The target is a GntR family transcriptional regulator from Gammaproteobacteria.

Target sequence: MTLKTKLELARVKMIRYRILKVLDAGRPYPVGDGLLVEVLVDADLNVTQHEIRKALQYLADKGYLALSQPDSAAHWEARLLPQGVDYLENPSHDDPGITRPVEL

Starting minibinder: EEEEEELLERAERLMRRVARYLKRMVRGRRNMSLRELIQIFIIVFRIIMVELGIDDDDPERRDSIRAKFLRLSREIFRIAEEAREEREDE

Computed backbone of the complex, before any changes:
């Protein structure tokens, strides 16, 4: 695996984590994918709506969040599920598809 | 200090991005009730607090940044009200 591929995987896993953190801040309400894009672009210049939607689908498939209107060209909405809350509240829980930031 | 200035610049940048997002939502035909506007404001406020890390660090710095952030958040609320008024005019 090349260094470039390792860095891209790490970036994808960090995006997944940041999505969970944003959804946690918005509980108990769903958060739109448009807002997720705006927040994450501030932290990462390369984040696109397509990448956000791929991460949302991955996290939904793992049971961390629920999606509404996943096939619509309109807005997607995501809401954190209890498994996602438990993951965030238990930092010793490890998931190989998600990378927690080193920072506090 | 420099760290505090960077946090404020990031907060202002994020607030401007969110304001543009809110305007697009209203212009995108969504019928926004007052309840929905309040929900979005609460979500945005919480997200900005989390992204800035205000919850867990130096209490004195946290309170100073919070006071400045609350002033900026009035602009988000005003923009949300303006977006609602623009839709009513159309």
């Amino acid at each position: 695996m090349t260094l470039k591929t390792k860095l891209e995987l790490a970036r994808v896993k960090m995006i997944r984590y940041r999505i969970l953190k944003v959804l946690d801040a918005g509980r108990p309400y769903p958060v739109g994918d448009g807002l997720l894009v705006e927040v994450l672009v501030d932290a990462d210049l390369n984040v696109t709506q397509h990448e956000i939607r791929k991460a949302l689908q991955y996290l939904a498939d793992k049971g961390y969040l629920a999606l509404s209107q996943p096939d619509s060209a309109a807005h997607w909405e995501a809401r954190l599920l209890p498994q996602g809350v438990d993951y965030l509240e238990n930092p010793s829980h490890d998931d190989p598809g998600i990378t927690r930031p080193v920072e506090l | 200090e420099e760290e505090e200035e960077e946090l404020l610049e990031r907060a202002e940048r994020l607030m401007r991005r969110v304001a543009r997002y809110l305007k697009r939502m209203v212009r995108g035909r969504r019928n926004m009730s007052l309840r929905e506007l309040i929900q979005i404001f609460i979500i945005v406020f919480r997200i900005i607090m989390v992204e800035l890390g205000i919850d867990d660090d130096d209490p004195e710095r946290r309170d100073s940044i919070r006071a400045k952030f609350l002033r900026l958040s009035r602009e988000i609320f005003r923009i949300a009200e303006e977006a609602r008024e623009e839709r009513e005019d159309e």

All the structures and effects described here were predicted by computer, and none was confirmed by experiment.

The first round tested the binder mutation Tyr21 to Leu, which hurt predicted binding. From the binder's first helix, the tyrosine had rested against the target's Gly34, Leu35 and Glu38. With leucine, the complex could not be modelled reliably. A broad ring may cover the exposed surface at a glycine better than a short, branched side chain does.

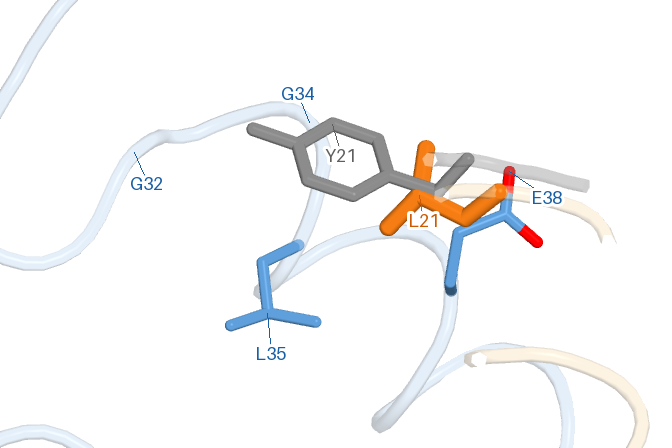
Tyr21 to Leu, overlaid on the earlier pose near the target's Gly34, Leu35 and Glu38, with the old side chain in gray, the new in orange and target residues in blue. These views use one predicted model apiece and draw its polar contacts as dashes; the description keeps to bonds found in a majority of the models.

Introducing Arg13 to His and Leu14 to Thr lowered the binder's predicted affinity. In the first helix, Arg13 had formed a salt bridge with the target's Asp42, while Leu14 lay against Val39 and Asp42. The variant had no dependable pose. Histidine is mostly uncharged and threonine offers less hydrophobic surface, so either could have been responsible.

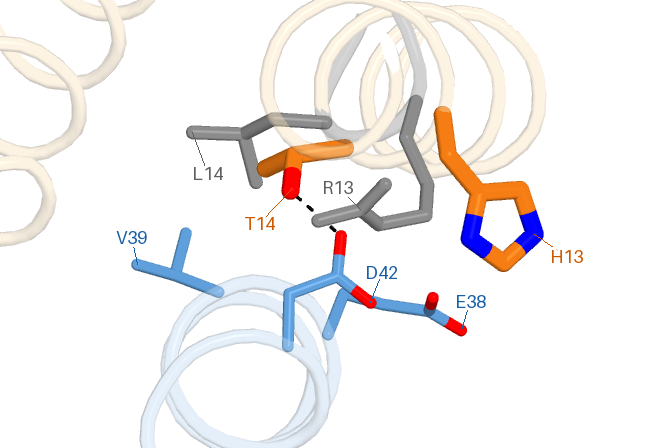
Arg13 to His and Leu14 to Thr, with the target's Glu38, Val39 and Asp42.

With Val18 to Ile and Val50 to Phe, predicted binding improved. Position 18 touched the target's Leu35 both before and after. In the binder's second helix, Val50 had reached only the target's Ala25, whereas phenylalanine spread across Lys21, Val22 and Ala25, although the binder's Arg46 lost touch with that alanine. The wider hydrophobic contact is a plausible explanation, but neither mutation was tested alone. This design became the current lead.

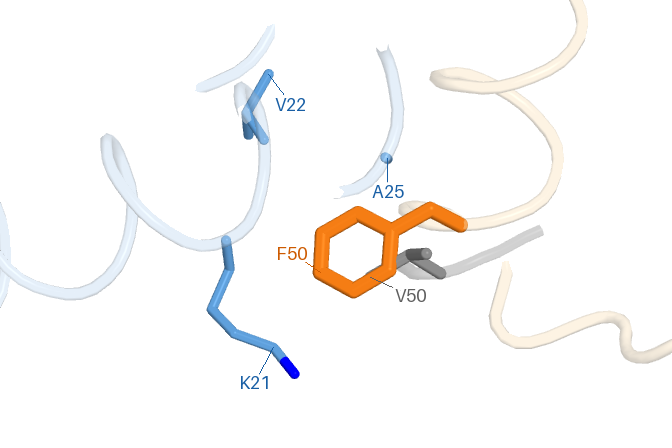
Val50 to Phe beside the target's Lys21, Val22 and Ala25.

I'd call the next pair, Leu14 to His and Arg29 to His, a heavy loser for predicted binding. Leu14 had sat against the target's Asp42, and Arg29, in a binder loop, had formed a salt bridge with Asp71. No convincing pose emerged. Both rounds that put a polar residue at position 14 went badly, hinting at a preference for a hydrophobic one, though each included another mutation.

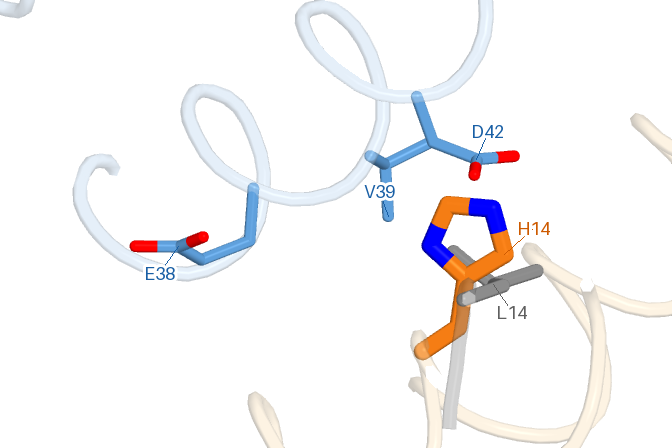
Leu14 to His, overlaid on the earlier pose near the target's Glu38, Val39 and Asp42.

Carrying Arg46 to Lys and Glu51 to Met, the binder was predicted to grip the target more strongly than the current lead did. Both positions lie in the second helix. Lysine preserved arginine's hydrogen bond to the backbone of the target's Arg27 and added contact with Gly26. Methionine gave up glutamate's salt bridge to the target's Arg18 but stayed against Val39. An uncharged side chain may suit that valine better, though the credit belongs to the pair. Both mutations were carried forward.

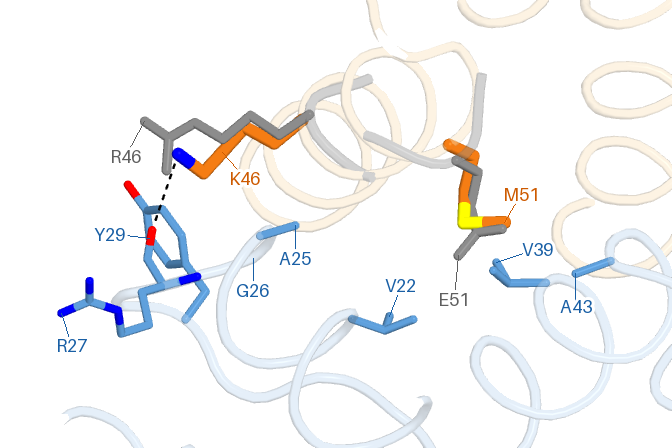
Arg46 to Lys and Glu51 to Met, with the target's Gly26, Arg27, Val39 and nearby residues.

After Arg29 to Trp and Phe50 to Trp, modelled binding deteriorated. The binder's Arg29 had paired with the target's Asp71 and leaned on His75, but tryptophan only grazed the histidine. Trp50 met the same target residues as phenylalanine had: Lys21, Val22 and Ala25. The extra bulk thus reached nothing new, and a poor fit at either position could explain the decline.

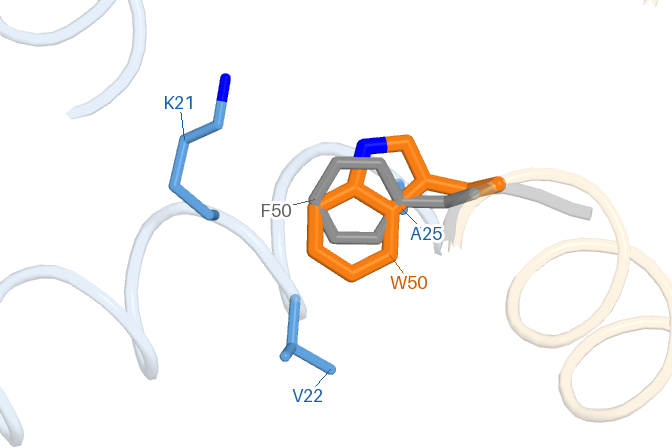
Phe50 to Trp against the target's Lys21, Val22 and Ala25.

The next round tested Ile43 to Tyr, which badly hurt predicted binding. Old and new side chains alike sat in the second helix against the target's Tyr29. Elsewhere, the binder's Ile47 gained contact with Ala25, and its Arg29 lost the salt bridge to Asp71. Those shifts hardly account for so large a drop, but a bulky ring may have crowded the target loop that holds Tyr29.

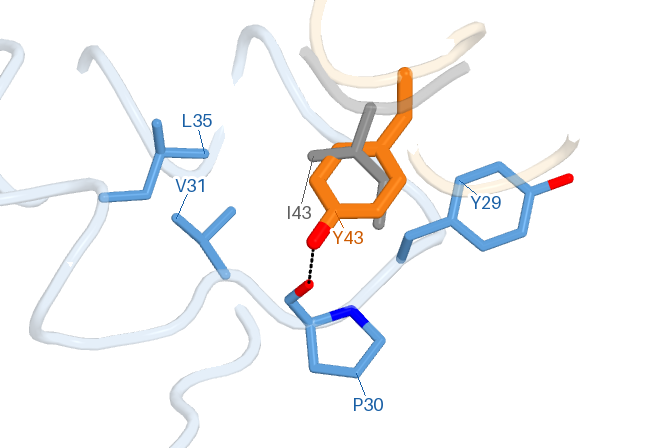
Ile43 to Tyr near the target's Tyr29, Pro30, Val31 and Leu35.

Introducing Ile43 to Ala raised the predicted affinity. Alanine still touched the target's Tyr29. The binder's Lys46 and Ile47 now reached Ala25 and its Leu14 reached Val39, while its Tyr21 lost contact with Glu38. With alanine ahead of isoleucine and tyrosine far behind, the likely lesson is that a small residue here lets the helix settle against the target. Ala43 joined the current lead.

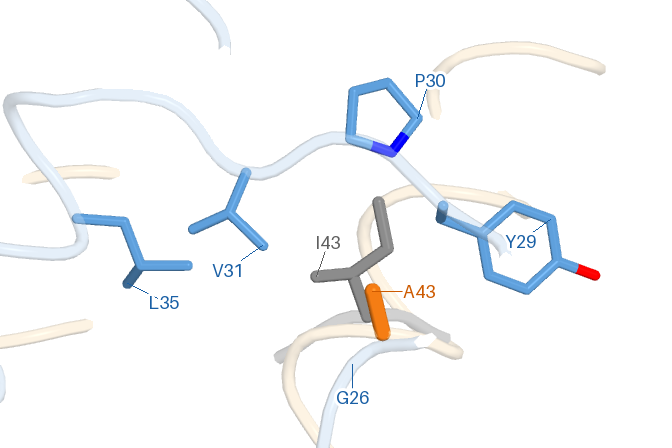
Ile43 to Ala near the target's Gly26, Tyr29, Val31 and Leu35.

With Arg20 to Asn, predicted binding was essentially unaffected. Neither side chain at this first-helix position made a lasting contact with the target, which fits the result. The binder's Tyr21 regained its contact with Glu38 to no evident benefit, and Arg20 stayed.

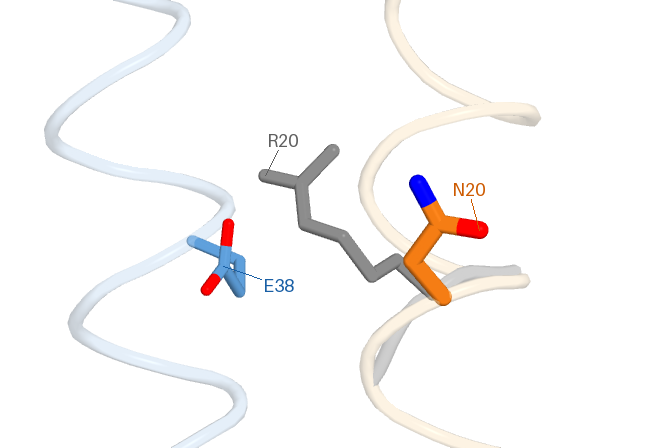
Arg20 to Asn, with the target's Glu38.

I'd call Glu1 to Ser together with Met25 to Leu a winner for predicted binding. Position 1 is at the binder's tip and position 25 is in its first helix, and neither touched the target consistently before or after. The contacts therefore don't explain the gain. Both mutations went into the current lead.

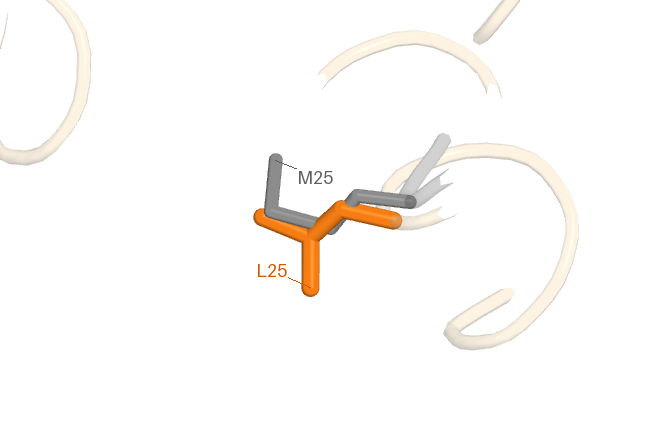
Met25 to Leu, with no target residue close enough to be drawn.

Carrying Arg17 to His and Ile47 to Val, the binder formed a far weaker predicted interaction than the current lead. From the first helix, Arg17 had made a salt bridge and a backbone hydrogen bond with the target's Glu38 while also lying along Val41 and Asp42. Histidine touched and hydrogen-bonded to Glu38 alone. In the second helix, Ile47 had nestled among the target's Val22, Ala25, Gly26 and Val31, whereas valine met just Val22 and Val39. Both replacements were shorter, and the loss of reach probably mattered at one or both sites.

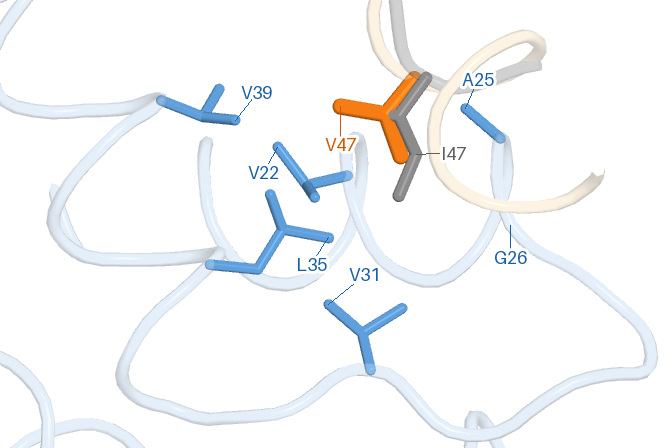
Ile47 to Val among the target's Val22, Ala25, Gly26, Val31 and Val39.

After Gln39 to Lys, modelled binding remained comparable. Both side chains lay against the target's Tyr29 from the second helix. Each has a stretch of methylene groups that can rest on a ring, which may be why the polar tip made little difference. The current lead kept its glutamine.

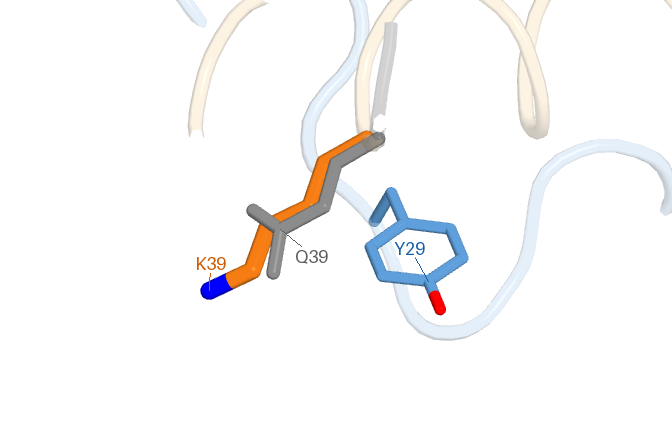
Gln39 to Lys beside the target's Tyr29.

The following round tested Arg20 to Tyr with Lys46 to Tyr, which sharply hurt predicted binding. In the current lead, Arg20 had by now acquired a salt bridge to the target's Glu38. Lys46 ran along Ala25 and Gly26 and hydrogen-bonded to the backbone of Arg27. The variant could not be placed on the target with any confidence. Since an earlier design had tolerated asparagine at position 20, I suspect the stiff ring replacing a flexible lysine at 46, but this round could not separate the two.

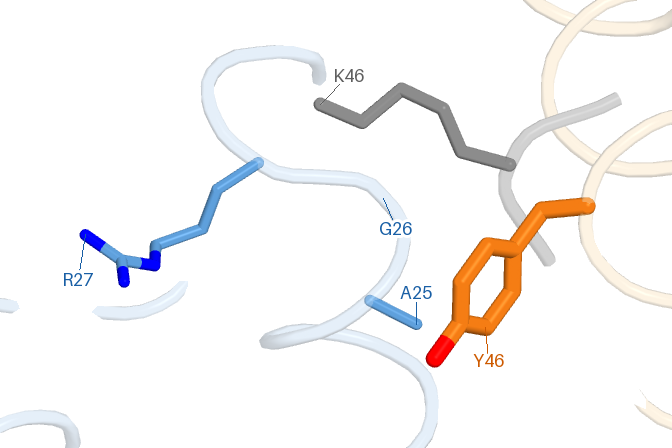
Lys46 to Tyr, overlaid on the earlier pose near the target's Ala25, Gly26 and Arg27.

Introducing Ile54 to Val and Arg87 to Ala left the predicted affinity about where it was. These positions, in a binder loop and the third helix respectively, had no persistent contact with the target in either form. Neither mutation was kept.

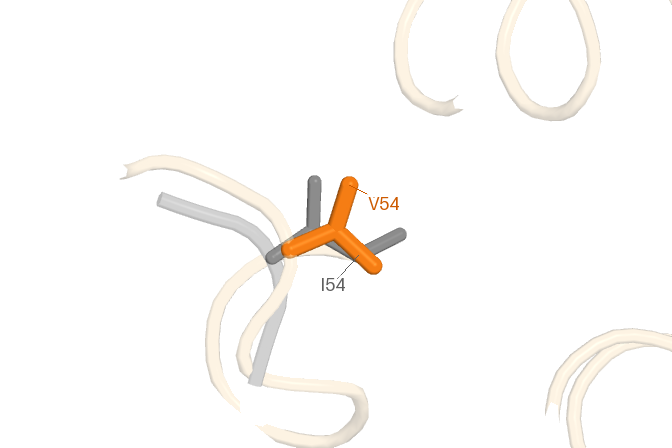
Ile54 to Val, with no target residue near enough to be shown.

With Arg17 to Lys and Tyr21 to Phe, predicted binding suffered badly. Arg17 had engaged the target's Glu38, Val41 and Asp42, and Tyr21 had covered Gly34 and Leu35. The variant's pose was too uncertain to read. Both swaps look conservative, but lysine lacks arginine's flat, hydrogen-bonding guanidinium group, and phenylalanine lacks tyrosine's hydroxyl. Keeping a charge and a ring was apparently not enough.

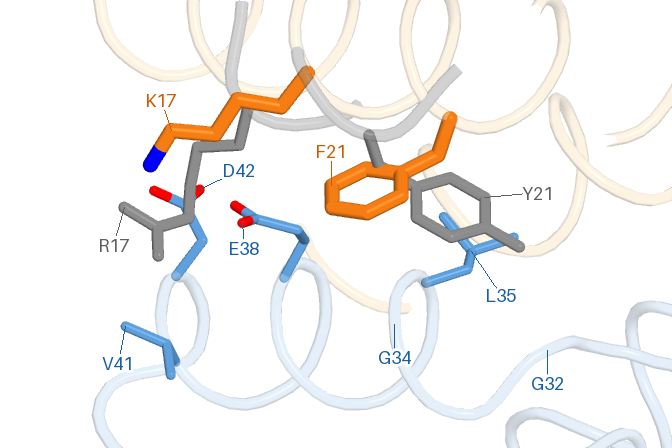
Arg17 to Lys and Tyr21 to Phe, with the target's Gly34, Leu35, Glu38, Val41 and Asp42.

I'd call Arg17 to Phe with Tyr21 to Leu a big loser for predicted binding. The same contacts were at stake, and again there was no trustworthy pose. Phenylalanine cannot form a salt bridge with the target's Glu38, and Leu21 had already fared poorly on its own, so both may have contributed.

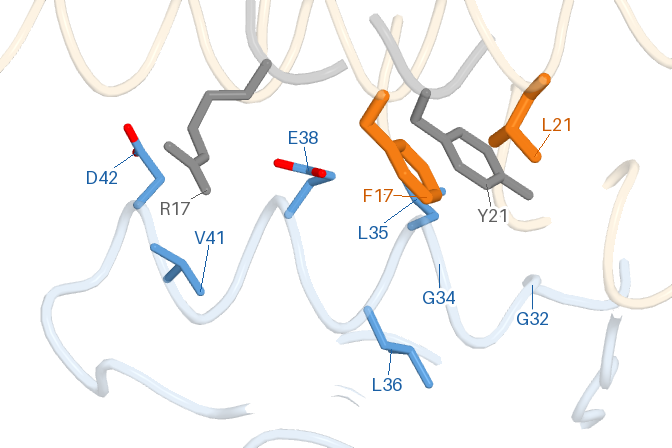
Arg17 to Phe and Tyr21 to Leu, overlaid on the earlier pose near the target's Gly34, Leu35, Glu38 and Asp42.

Carrying Arg29 to Ile, the binder roughly matched the current lead in predicted binding. The loop arginine had formed salt bridges with the target's Asp71 and Glu77, while isoleucine merely rested against Asp71. Those charge pairs seemed dispensable, perhaps because water competes for them. That casts doubt on lost charge as the cause of the earlier setbacks with His29 and Trp29. The mutation was not adopted.

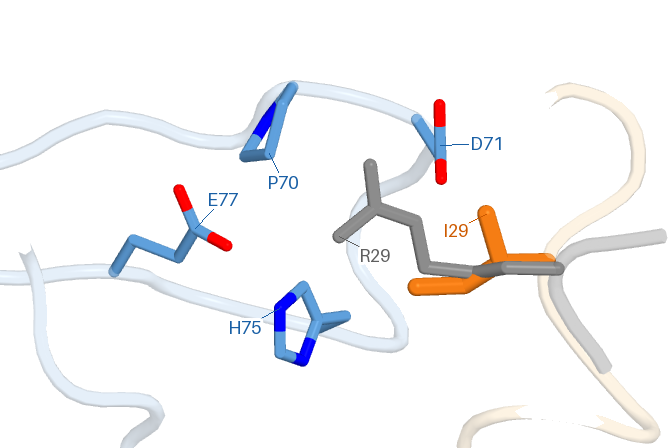
Arg29 to Ile near the target's Pro70, Asp71, His75 and Glu77.

The best design overall combined Glu1 to Ser, Val18 to Ile, Met25 to Leu, Ile43 to Ala, Arg46 to Lys, Val50 to Phe and Glu51 to Met. It was predicted to bind far better than the starting minibinder, with a confidently modelled interface.

Final sequence: SEEEEELLERAERLMRRIARYLKRLVRGRRNMSLRELIQIFIAVFKIIMFMLGIDDDDPERRDSIRAKFLRLSREIFRIAEEAREEREDE

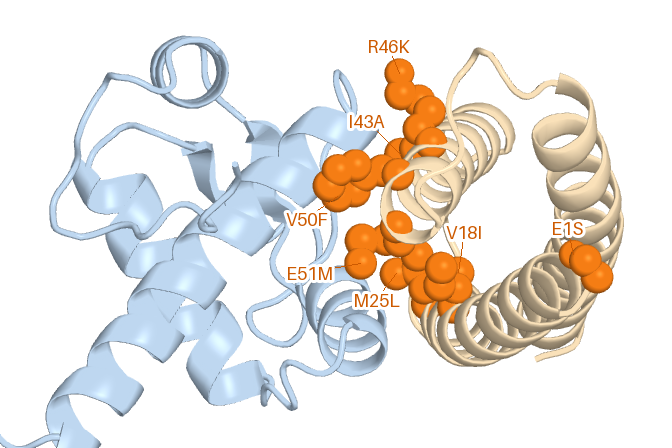
The whole final complex, with the target in pale blue, the binder in pale orange and side chains that differ from the start as orange spheres.

For this target, the predictions favor a binder that lays two helices across a largely hydrophobic surface and offers positive charge to its acidic edge. On the first helix, they favor Leu14 and Ile18 over the target's Leu35 and Val39, Tyr21 over Gly34 and Leu35, and Arg17 at Glu38. The binder's Arg10, Arg20 and Arg24 add salt bridges to Asp42 or Glu38. On the second helix, they favor a small residue at 43 beside the target's Tyr29, a flexible donor such as Lys46 for the backbone of Arg27, and hydrophobic Ile47, Phe50 and Met51 across Val22, Ala25 and Val39.

The predictions leave some freedom at binder positions 29 and 39, and argue most directly against a bulky ring at 43 or leucine at 21. With less certainty, because those mutations came in pairs, they also discourage replacing Arg17, making position 14 polar, shortening Ile47, or putting tyrosine at 46 or tryptophan at 50.